Client: The target is lipoate--protein ligase from a Thorarchaeota archaeon.

Target sequence: MRSSRQPEALQRISTLQTNGTSQGDTMKKADYKVSGGKMIRVKLDVRKRRIETIRILGDFFLHPEETINEIERALLKAPIDRDSLVVRIEAAIRKNNAVLIGAQPDDIAIAILMADGSV

Starting minibinder: NEEEEFERLLYRFRTEPDESERLKELIKERLKEVAEERLAAIDDEDSEEYRRFQQRHNGINTLLDYLAEGSIPDEKREELYRRLVRRVRLLVAQ

Predicted starting complex, target first:
């Protein structure tokens, strides 16, 4: 009874761009426990090998609190490369005169690489 | 009155180093109760409100750990105690 659909048949004429696979991807996630430190959790969406969206949460202390949003913003469109991520995170921290306790910028970069599957 | 109790506990935490580990654990226990109550009142666990509350609570616990452990340089301790008090006040007042 569930017969083939005419729109799907027409789609087969084209190279079948795998339109089903072009629909939104699930967010990538990682939980990274920093040795001697705190937990970092990352939710990540990557498009064309660059960060499209990112959310960072963790047990670390960060002041001012809004610095986390500035870090996330600085990471938009970043290539998935450890050094590039660290540079952007460090710059956001310095710009906000922020205090980060329980994690380092490199730890956050590692958590991002883990979420992406690069490590 | 919750705020006054926490302010008294934090003052003792700052001024009674022989008691700091015990007071840290007591403060954490009391904050967990408050946080569980406040987070249960936030309908959307995916909201920025929920996330910010979680992050504030997590950061307070970490700051308590580092201050009690003695890993914070003496010259920065007073400033971090002041930030700790303010963060606890904000969390409890919600």

Consultant: The structures and binding changes discussed here all come from computation, not from experiment.

Client: What does R83G in the binder's fourth helix do?

Consultant: It is predicted to impair binding. Binder Arg83 rests against target His63, whereas glycine has no side chain to reach it. Binder Leu80 picks up target Phe61, but the third helix loses contacts at target Leu57 and Gly58. The starting design remains the reference, the best so far.

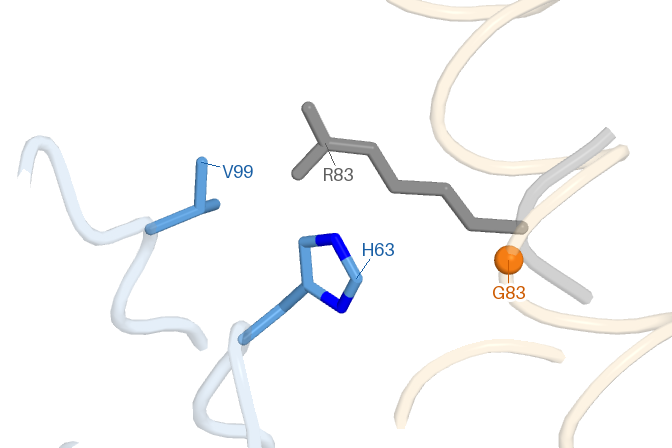
R83G is shown with target His63 and Val99, with the old side chain in gray, the new one in orange and target residues in blue. In every panel, a dashed line is a polar contact in that particular model; the text counts only contacts that most of the models share.

Client: How about E48F with Q54T, both in the third helix?

Consultant: The calculation disfavors this candidate. Binder Glu48 forms a salt bridge with target Arg55, and binder Gln54 grazes target Leu57. Neither new residue keeps a lasting contact. Losing the charge pair is a plausible cost, but the two effects cannot be separated, and neither replacement is kept.

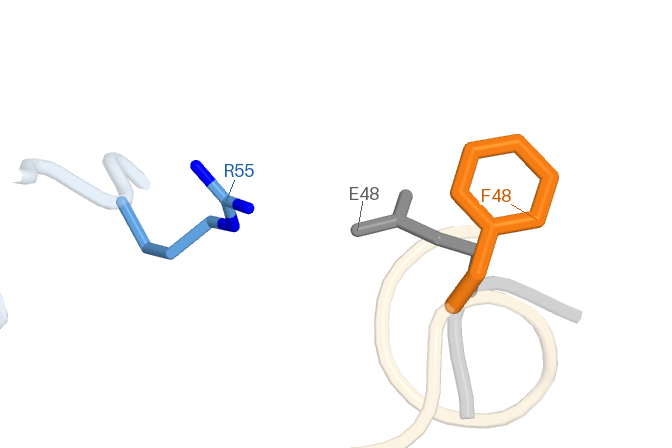
E48F is shown with target Arg55.

Client: What happens with D65N?

Consultant: It is computed to be strongly unfavorable. Binder Asp65, in the third helix, makes a salt bridge with target Lys38, which asparagine only brushes. Since the two side chains are almost the same shape, the negative charge is probably what matters. Asp65 stays.

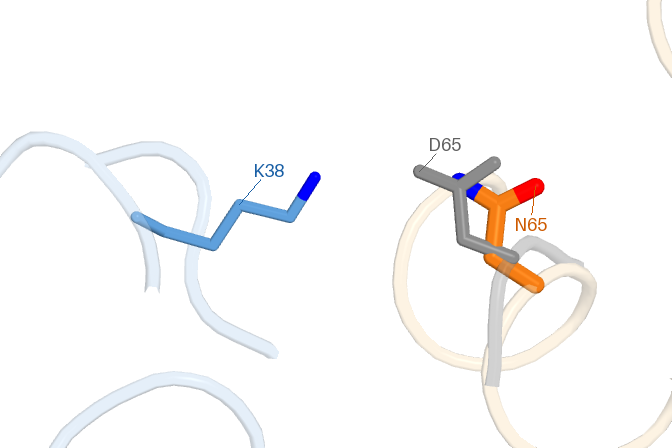
D65N is shown with target Lys38.

Client: And Q55K, in the same helix?

Consultant: That is predicted to impair binding severely. Binder Gln55 lies against target Leu57 and Phe60 and hydrogen-bonds to the backbone of target Gly58 and Phe60. With lysine, the binder cannot be placed reliably. Glutamine's amide can both donate and accept hydrogen bonds, while lysine only donates and brings a charge, which may explain why it does not substitute.

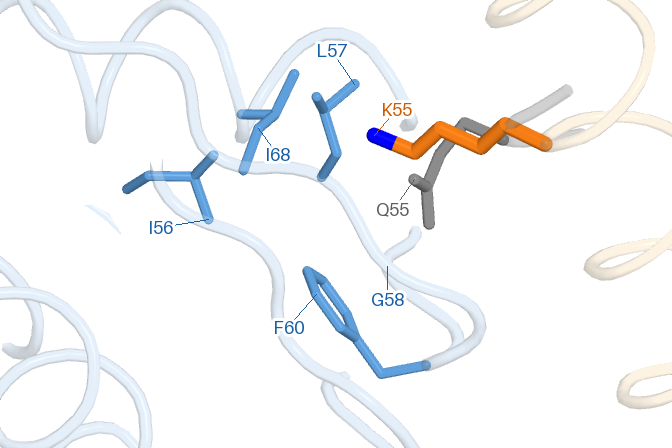
Q55K is shown with target Ile56, Leu57, Gly58, Phe60 and Ile68.

Client: What about K32R in the second helix?

Consultant: The calculation favors it, so this candidate becomes the reference. Neither lysine nor arginine at this position holds a contact with the target. Elsewhere, binder Arg51 gains a hydrogen bond to target Asn69 and binder Arg83 meets target Phe61, while binder Asn58 lets go of target Asp59. Any effect seems indirect, and the contacts do not really explain it.

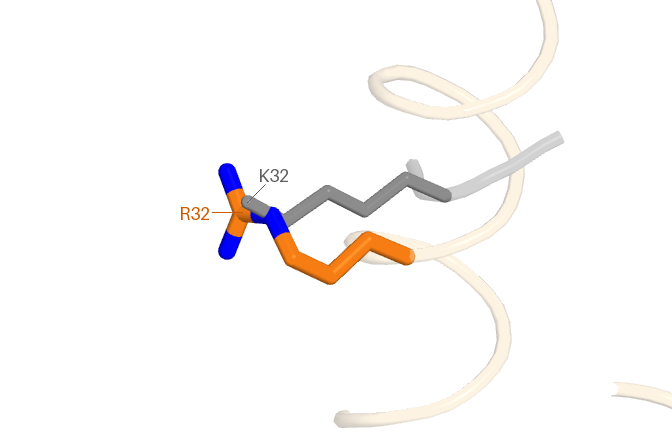
K32R is shown with no target residue close enough to draw.

Client: Suppose T62F and Y66W go into the third helix together?

Consultant: The pair is strongly disfavored by the calculation. In the reference, binder Thr62 hydrogen-bonds to the backbone of target Asp59 and sits against target Phe60 and Ile101, while binder Tyr66 covers target Ile101 and Gly102. The candidate has no dependable bound arrangement. Both side chains grow and the threonine hydroxyl disappears, so crowding or a lost hydrogen bond could be responsible. Neither replacement can be singled out, and both are dropped.

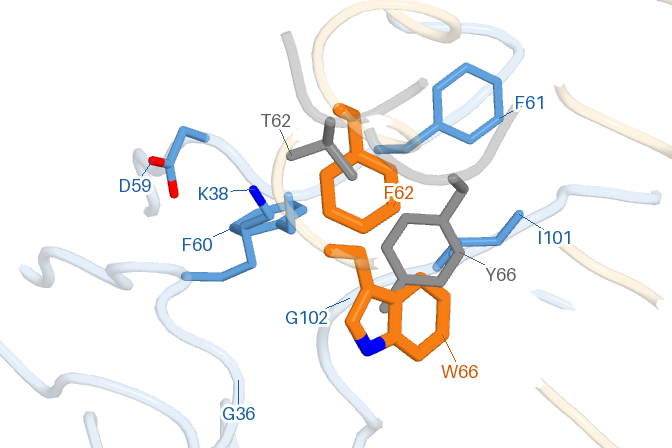
T62F and Y66W are shown with target Gly36, Lys38, Asp59, Phe60, Phe61, Ile101 and Gly102.

Client: How does L63R fare?

Consultant: A large impairment of binding is predicted. Binder Leu63, in the third helix, makes a nonpolar contact with the ring of target Phe61. With arginine there, it is uncertain where the binder sits at all. A long, charged side chain is probably hard to accommodate in this hydrophobic spot, so leucine stays.

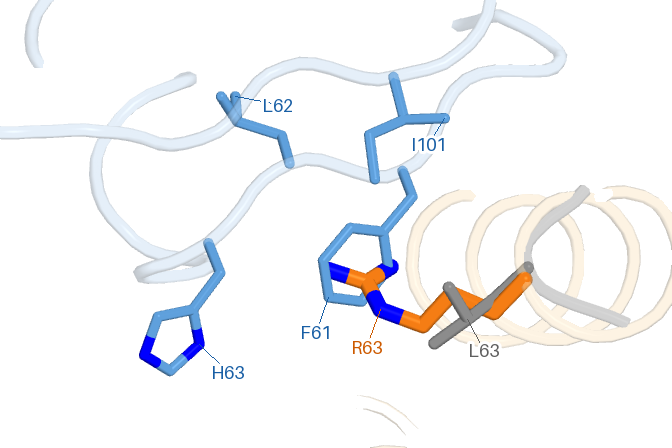
L63R, laid onto the earlier design's pose, is shown with target Phe61, Leu62, His63 and Ile101.

Client: What is the result for R51Q?

Consultant: It is computed to be unfavorable and is not kept. From the third helix, binder Arg51 forms a salt bridge with target Glu72 and hydrogen-bonds to target Asn69 and the Ile56 backbone. Glutamine merely leans on target Leu57, and binder Asp46 loses its links to target Lys43 and Arg55. Arginine's polar network apparently outweighs any repulsion from the nearby target Arg55.

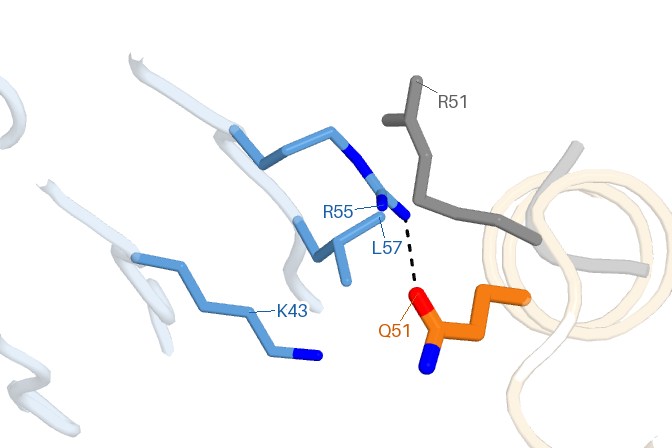
R51Q is shown with target Lys43, Arg55 and Leu57, with the old binder laid onto the new pose.

Client: And R87E, in the fourth helix?

Consultant: The calculation disfavors it heavily. Binder Arg87 lies along target Phe61, hydrogen-bonds to target His63 and forms a salt bridge with target Glu65. Glutamate still touches Phe61 and His63 but makes neither polar link. Putting a negative charge near Glu65 likely turns attraction into repulsion. The reference is unchanged.

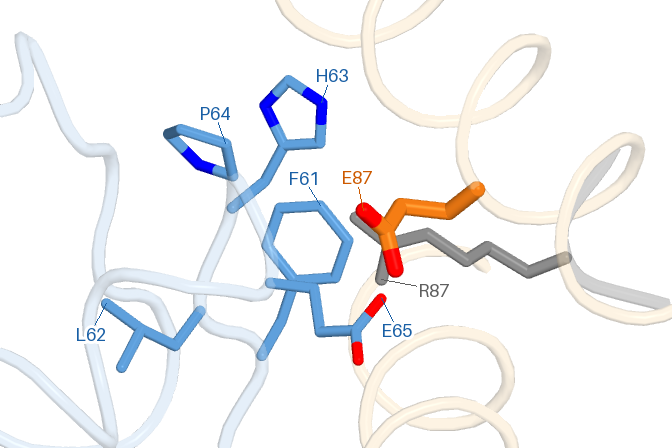
R87E is shown with target Phe61, Leu62, His63, Pro64 and Glu65.

Client: What do N58S and E79Y do in combination?

Consultant: Together they are predicted to improve binding, and both enter the reference. In the third helix, binder Asn58 touches target Gly58 and hydrogen-bonds to its backbone, whereas serine bonds to target Asp59. In the fourth, binder Glu79 has no persistent partner, and tyrosine just skims target His63. Binder Arg83 meanwhile loses its contact with target Phe61 and a hydrogen bond to His63. These exchanges do not reveal which replacement supplies the gain.

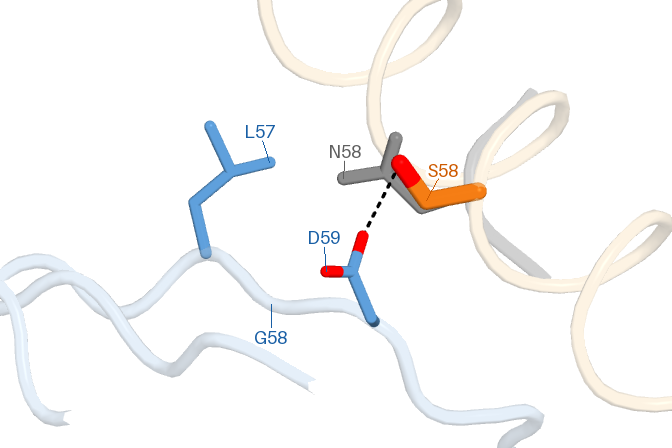
N58S is shown with target Leu57, Gly58 and Asp59.

Client: What about D46E, in the loop before the third helix?

Consultant: It is computed to be highly unfavorable, although the charge is the same. The backbone of binder Asp46 hydrogen-bonds to target Arg55, and with glutamate that link disappears. So do the salt bridge from binder Glu48 to target Arg55 and the bond from binder Arg51 to the target Ile56 backbone. The shorter aspartate may help shape the loop and position the start of the helix, and it is retained.

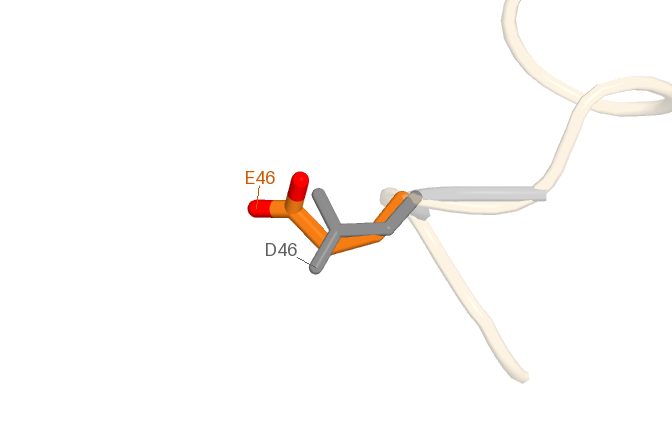
D46E is shown with the old binder laid onto the new pose and no target residue close enough to draw.

Client: How does E48P turn out?

Consultant: It is predicted to impair binding greatly and is set aside. Proline, like phenylalanine earlier, cannot make binder Glu48's salt bridge with target Arg55. Binder Arg51 also loses its bond to the target Ile56 backbone, and binder Gln54 and Gln55 come away from target Leu57. Besides removing the charge, proline's rigid ring may alter how this end of the helix sits.

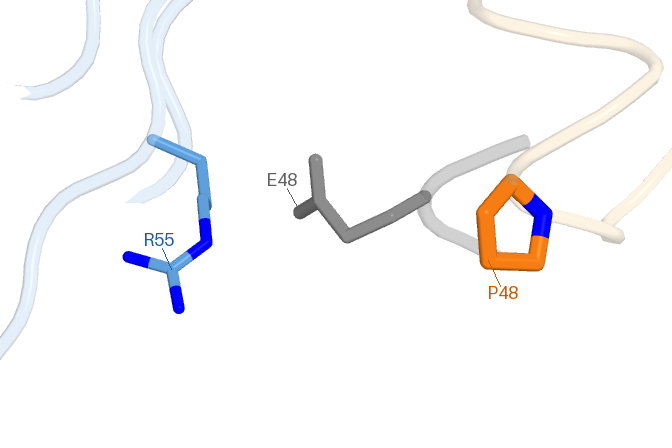
E48P is shown with target Arg55.

Client: What happens with S58L?

Consultant: This replacement is favored by the calculation and joins the reference. Binder Ser58 hydrogen-bonds to target Asp59. Leucine gives up that bond but spreads across target Leu57, Gly58 and Asp59. Binder Thr62 adds a hydrogen bond to the target Phe60 backbone, and binder Arg51 reaches target Ile68. Covering this stretch with a nonpolar side chain seems to be worth more than the polar link serine offers.

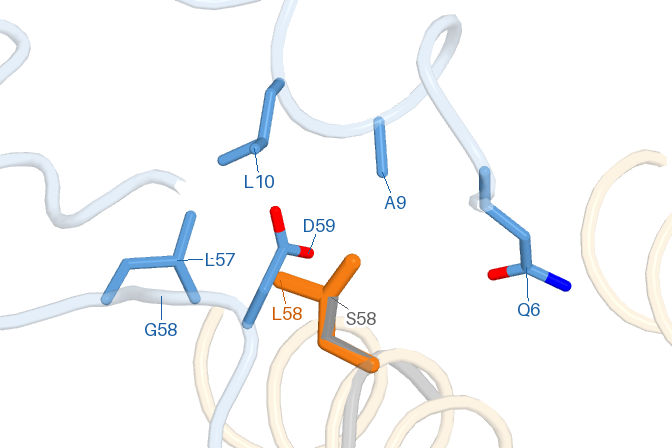
S58L is shown with target Gln6, Ala9, Leu10, Leu57, Gly58 and Asp59, with the old binder laid onto the new pose.

Client: And L31Q together with R52E?

Consultant: That combination is computed to be unfavorable. Position 31, in the binder's second helix, makes no regular target contact with either residue. Binder Arg52, in the third, lightly touches target Asn69, and glutamate does not. The binder shifts on the target, and its Gln55 loses target Leu57 and the bond to the Gly58 backbone. Either a disturbed binder fold or the charge reversal could cause this, so neither replacement is carried forward.

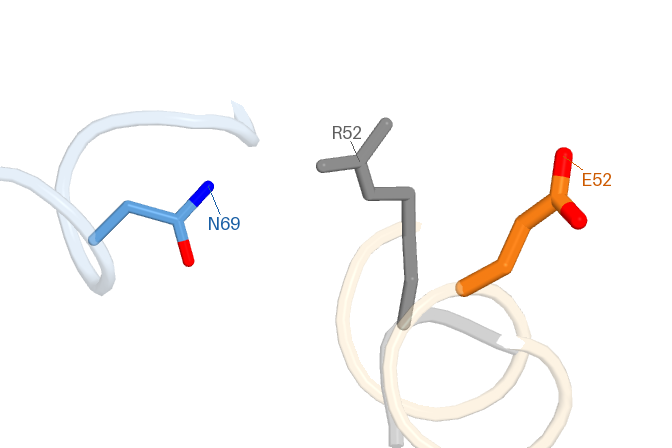
R52E is shown with target Asn69.

Client: What about E25L with T62L?

Consultant: The calculation strongly disfavors them, and both are dropped. Binder Glu25, in the second helix, does not engage the target. Binder Thr62 hydrogen-bonds to the backbone of target Asp59 and Phe60 and nestles against target Ile101. The candidate yields no trustworthy complex, as happened with phenylalanine at position 62. That suggests a need for a small side chain with a hydroxyl, although each of those candidates carries a second replacement.

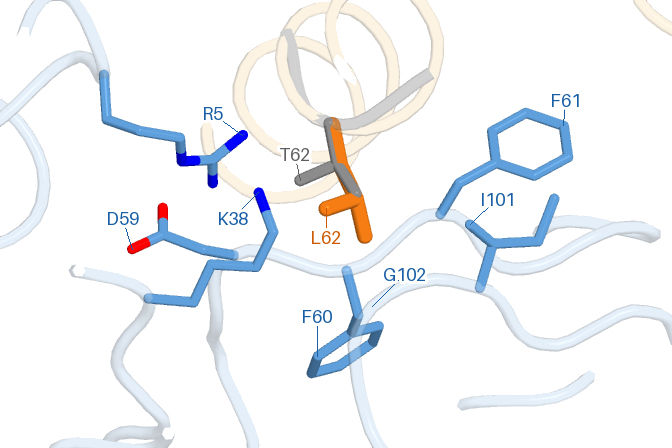
T62L, laid onto the earlier design's pose, is shown with target Arg5, Lys38, Asp59, Phe60, Phe61, Ile101 and Gly102.

Client: What does Q54N do?

Consultant: It is predicted to impair binding sharply. Binder Gln54 rests on target Leu57, while asparagine, one methylene shorter, does not. Binder Leu58 also loses target Leu57, and binder Gln55 loses target Phe60. Threonine lacked the Leu57 contact too, so reach probably matters at position 54. Glutamine stays.

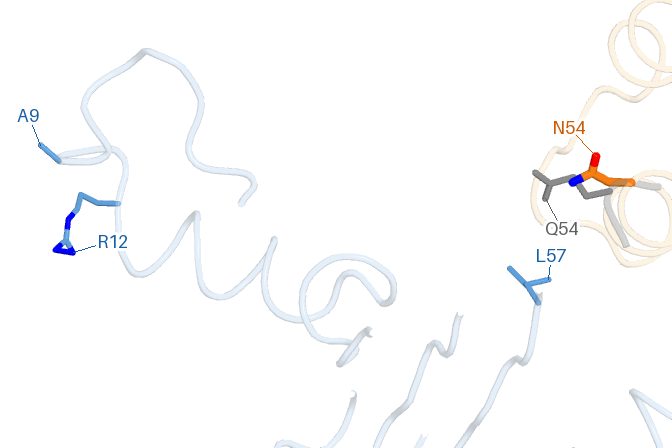
Q54N is shown with target Ala9, Arg12 and Leu57.

Client: How about Y66H with L80F?

Consultant: The pair is computed to be about neutral. Histidine at binder position 66 keeps tyrosine's contact with target Ile101. In the fourth helix, binder Leu80 touches Ile101, and phenylalanine extends this to target Phe61 and Val99. However, binder Glu48 loses its salt bridge with target Arg55. Gains and losses may cancel, and the reference stands.

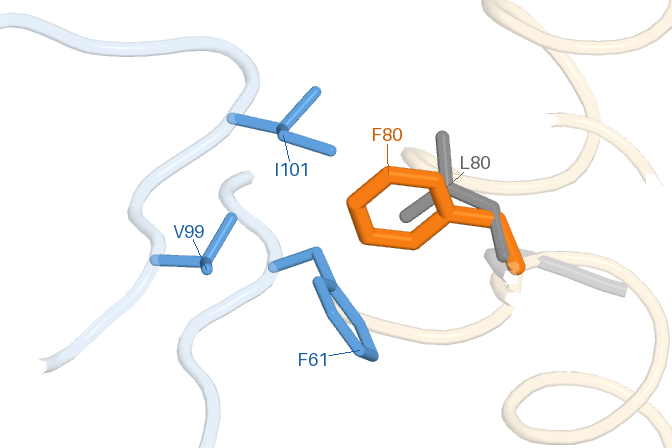
L80F is shown with target Phe61, Val99 and Ile101.

Client: Which design is best overall?

Consultant: It is the one carrying K32R, N58L (by way of serine) and E79Y. It is strongly favored over the starting design by the calculation, and its interface is predicted with confidence.

Final sequence: NEEEEFERLLYRFRTEPDESERLKELIKERLREVAEERLAAIDDEDSEEYRRFQQRHLGINTLLDYLAEGSIPDEKREYLYRRLVRRVRLLVAQ

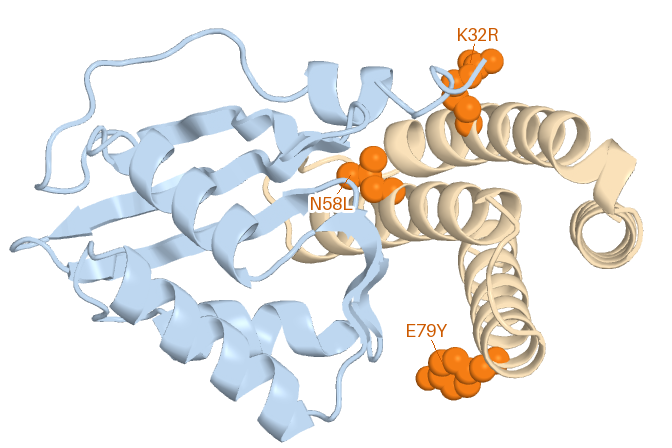
The final complex is shown with the target in pale blue, the binder in pale orange and the side chains that differ from the start as orange spheres.

Client: So what does this target want from a binder?

Consultant: The predictions favor a helix laid along target residues 55 to 61, with polar side chains that bond to the target's backbone. Binder Gln55 and Thr62 fill that role, though the case for threonine rests on paired replacements. Around them, the calculation prefers the reach of binder Gln54, leucine at 58 over target Leu57 to Asp59, and leucine at 63 against target Phe61. Binder Arg83 adds cover on target His63. Positions 66 and 80 meet target Ile101 and appear more tolerant, accepting histidine and phenylalanine together.

The predictions also favor matched charges: binder Asp65 with target Lys38, binder Arg51 with target Glu72, binder Arg87 with target Glu65 and, less certainly, binder Glu48 with target Arg55. They argue against removing or reversing those charges, putting positive charge at binder positions 55 or 63, and probably adding bulk at 62. Even a single methylene added to binder Asp46 or taken from binder Gln54 is predicted to be costly.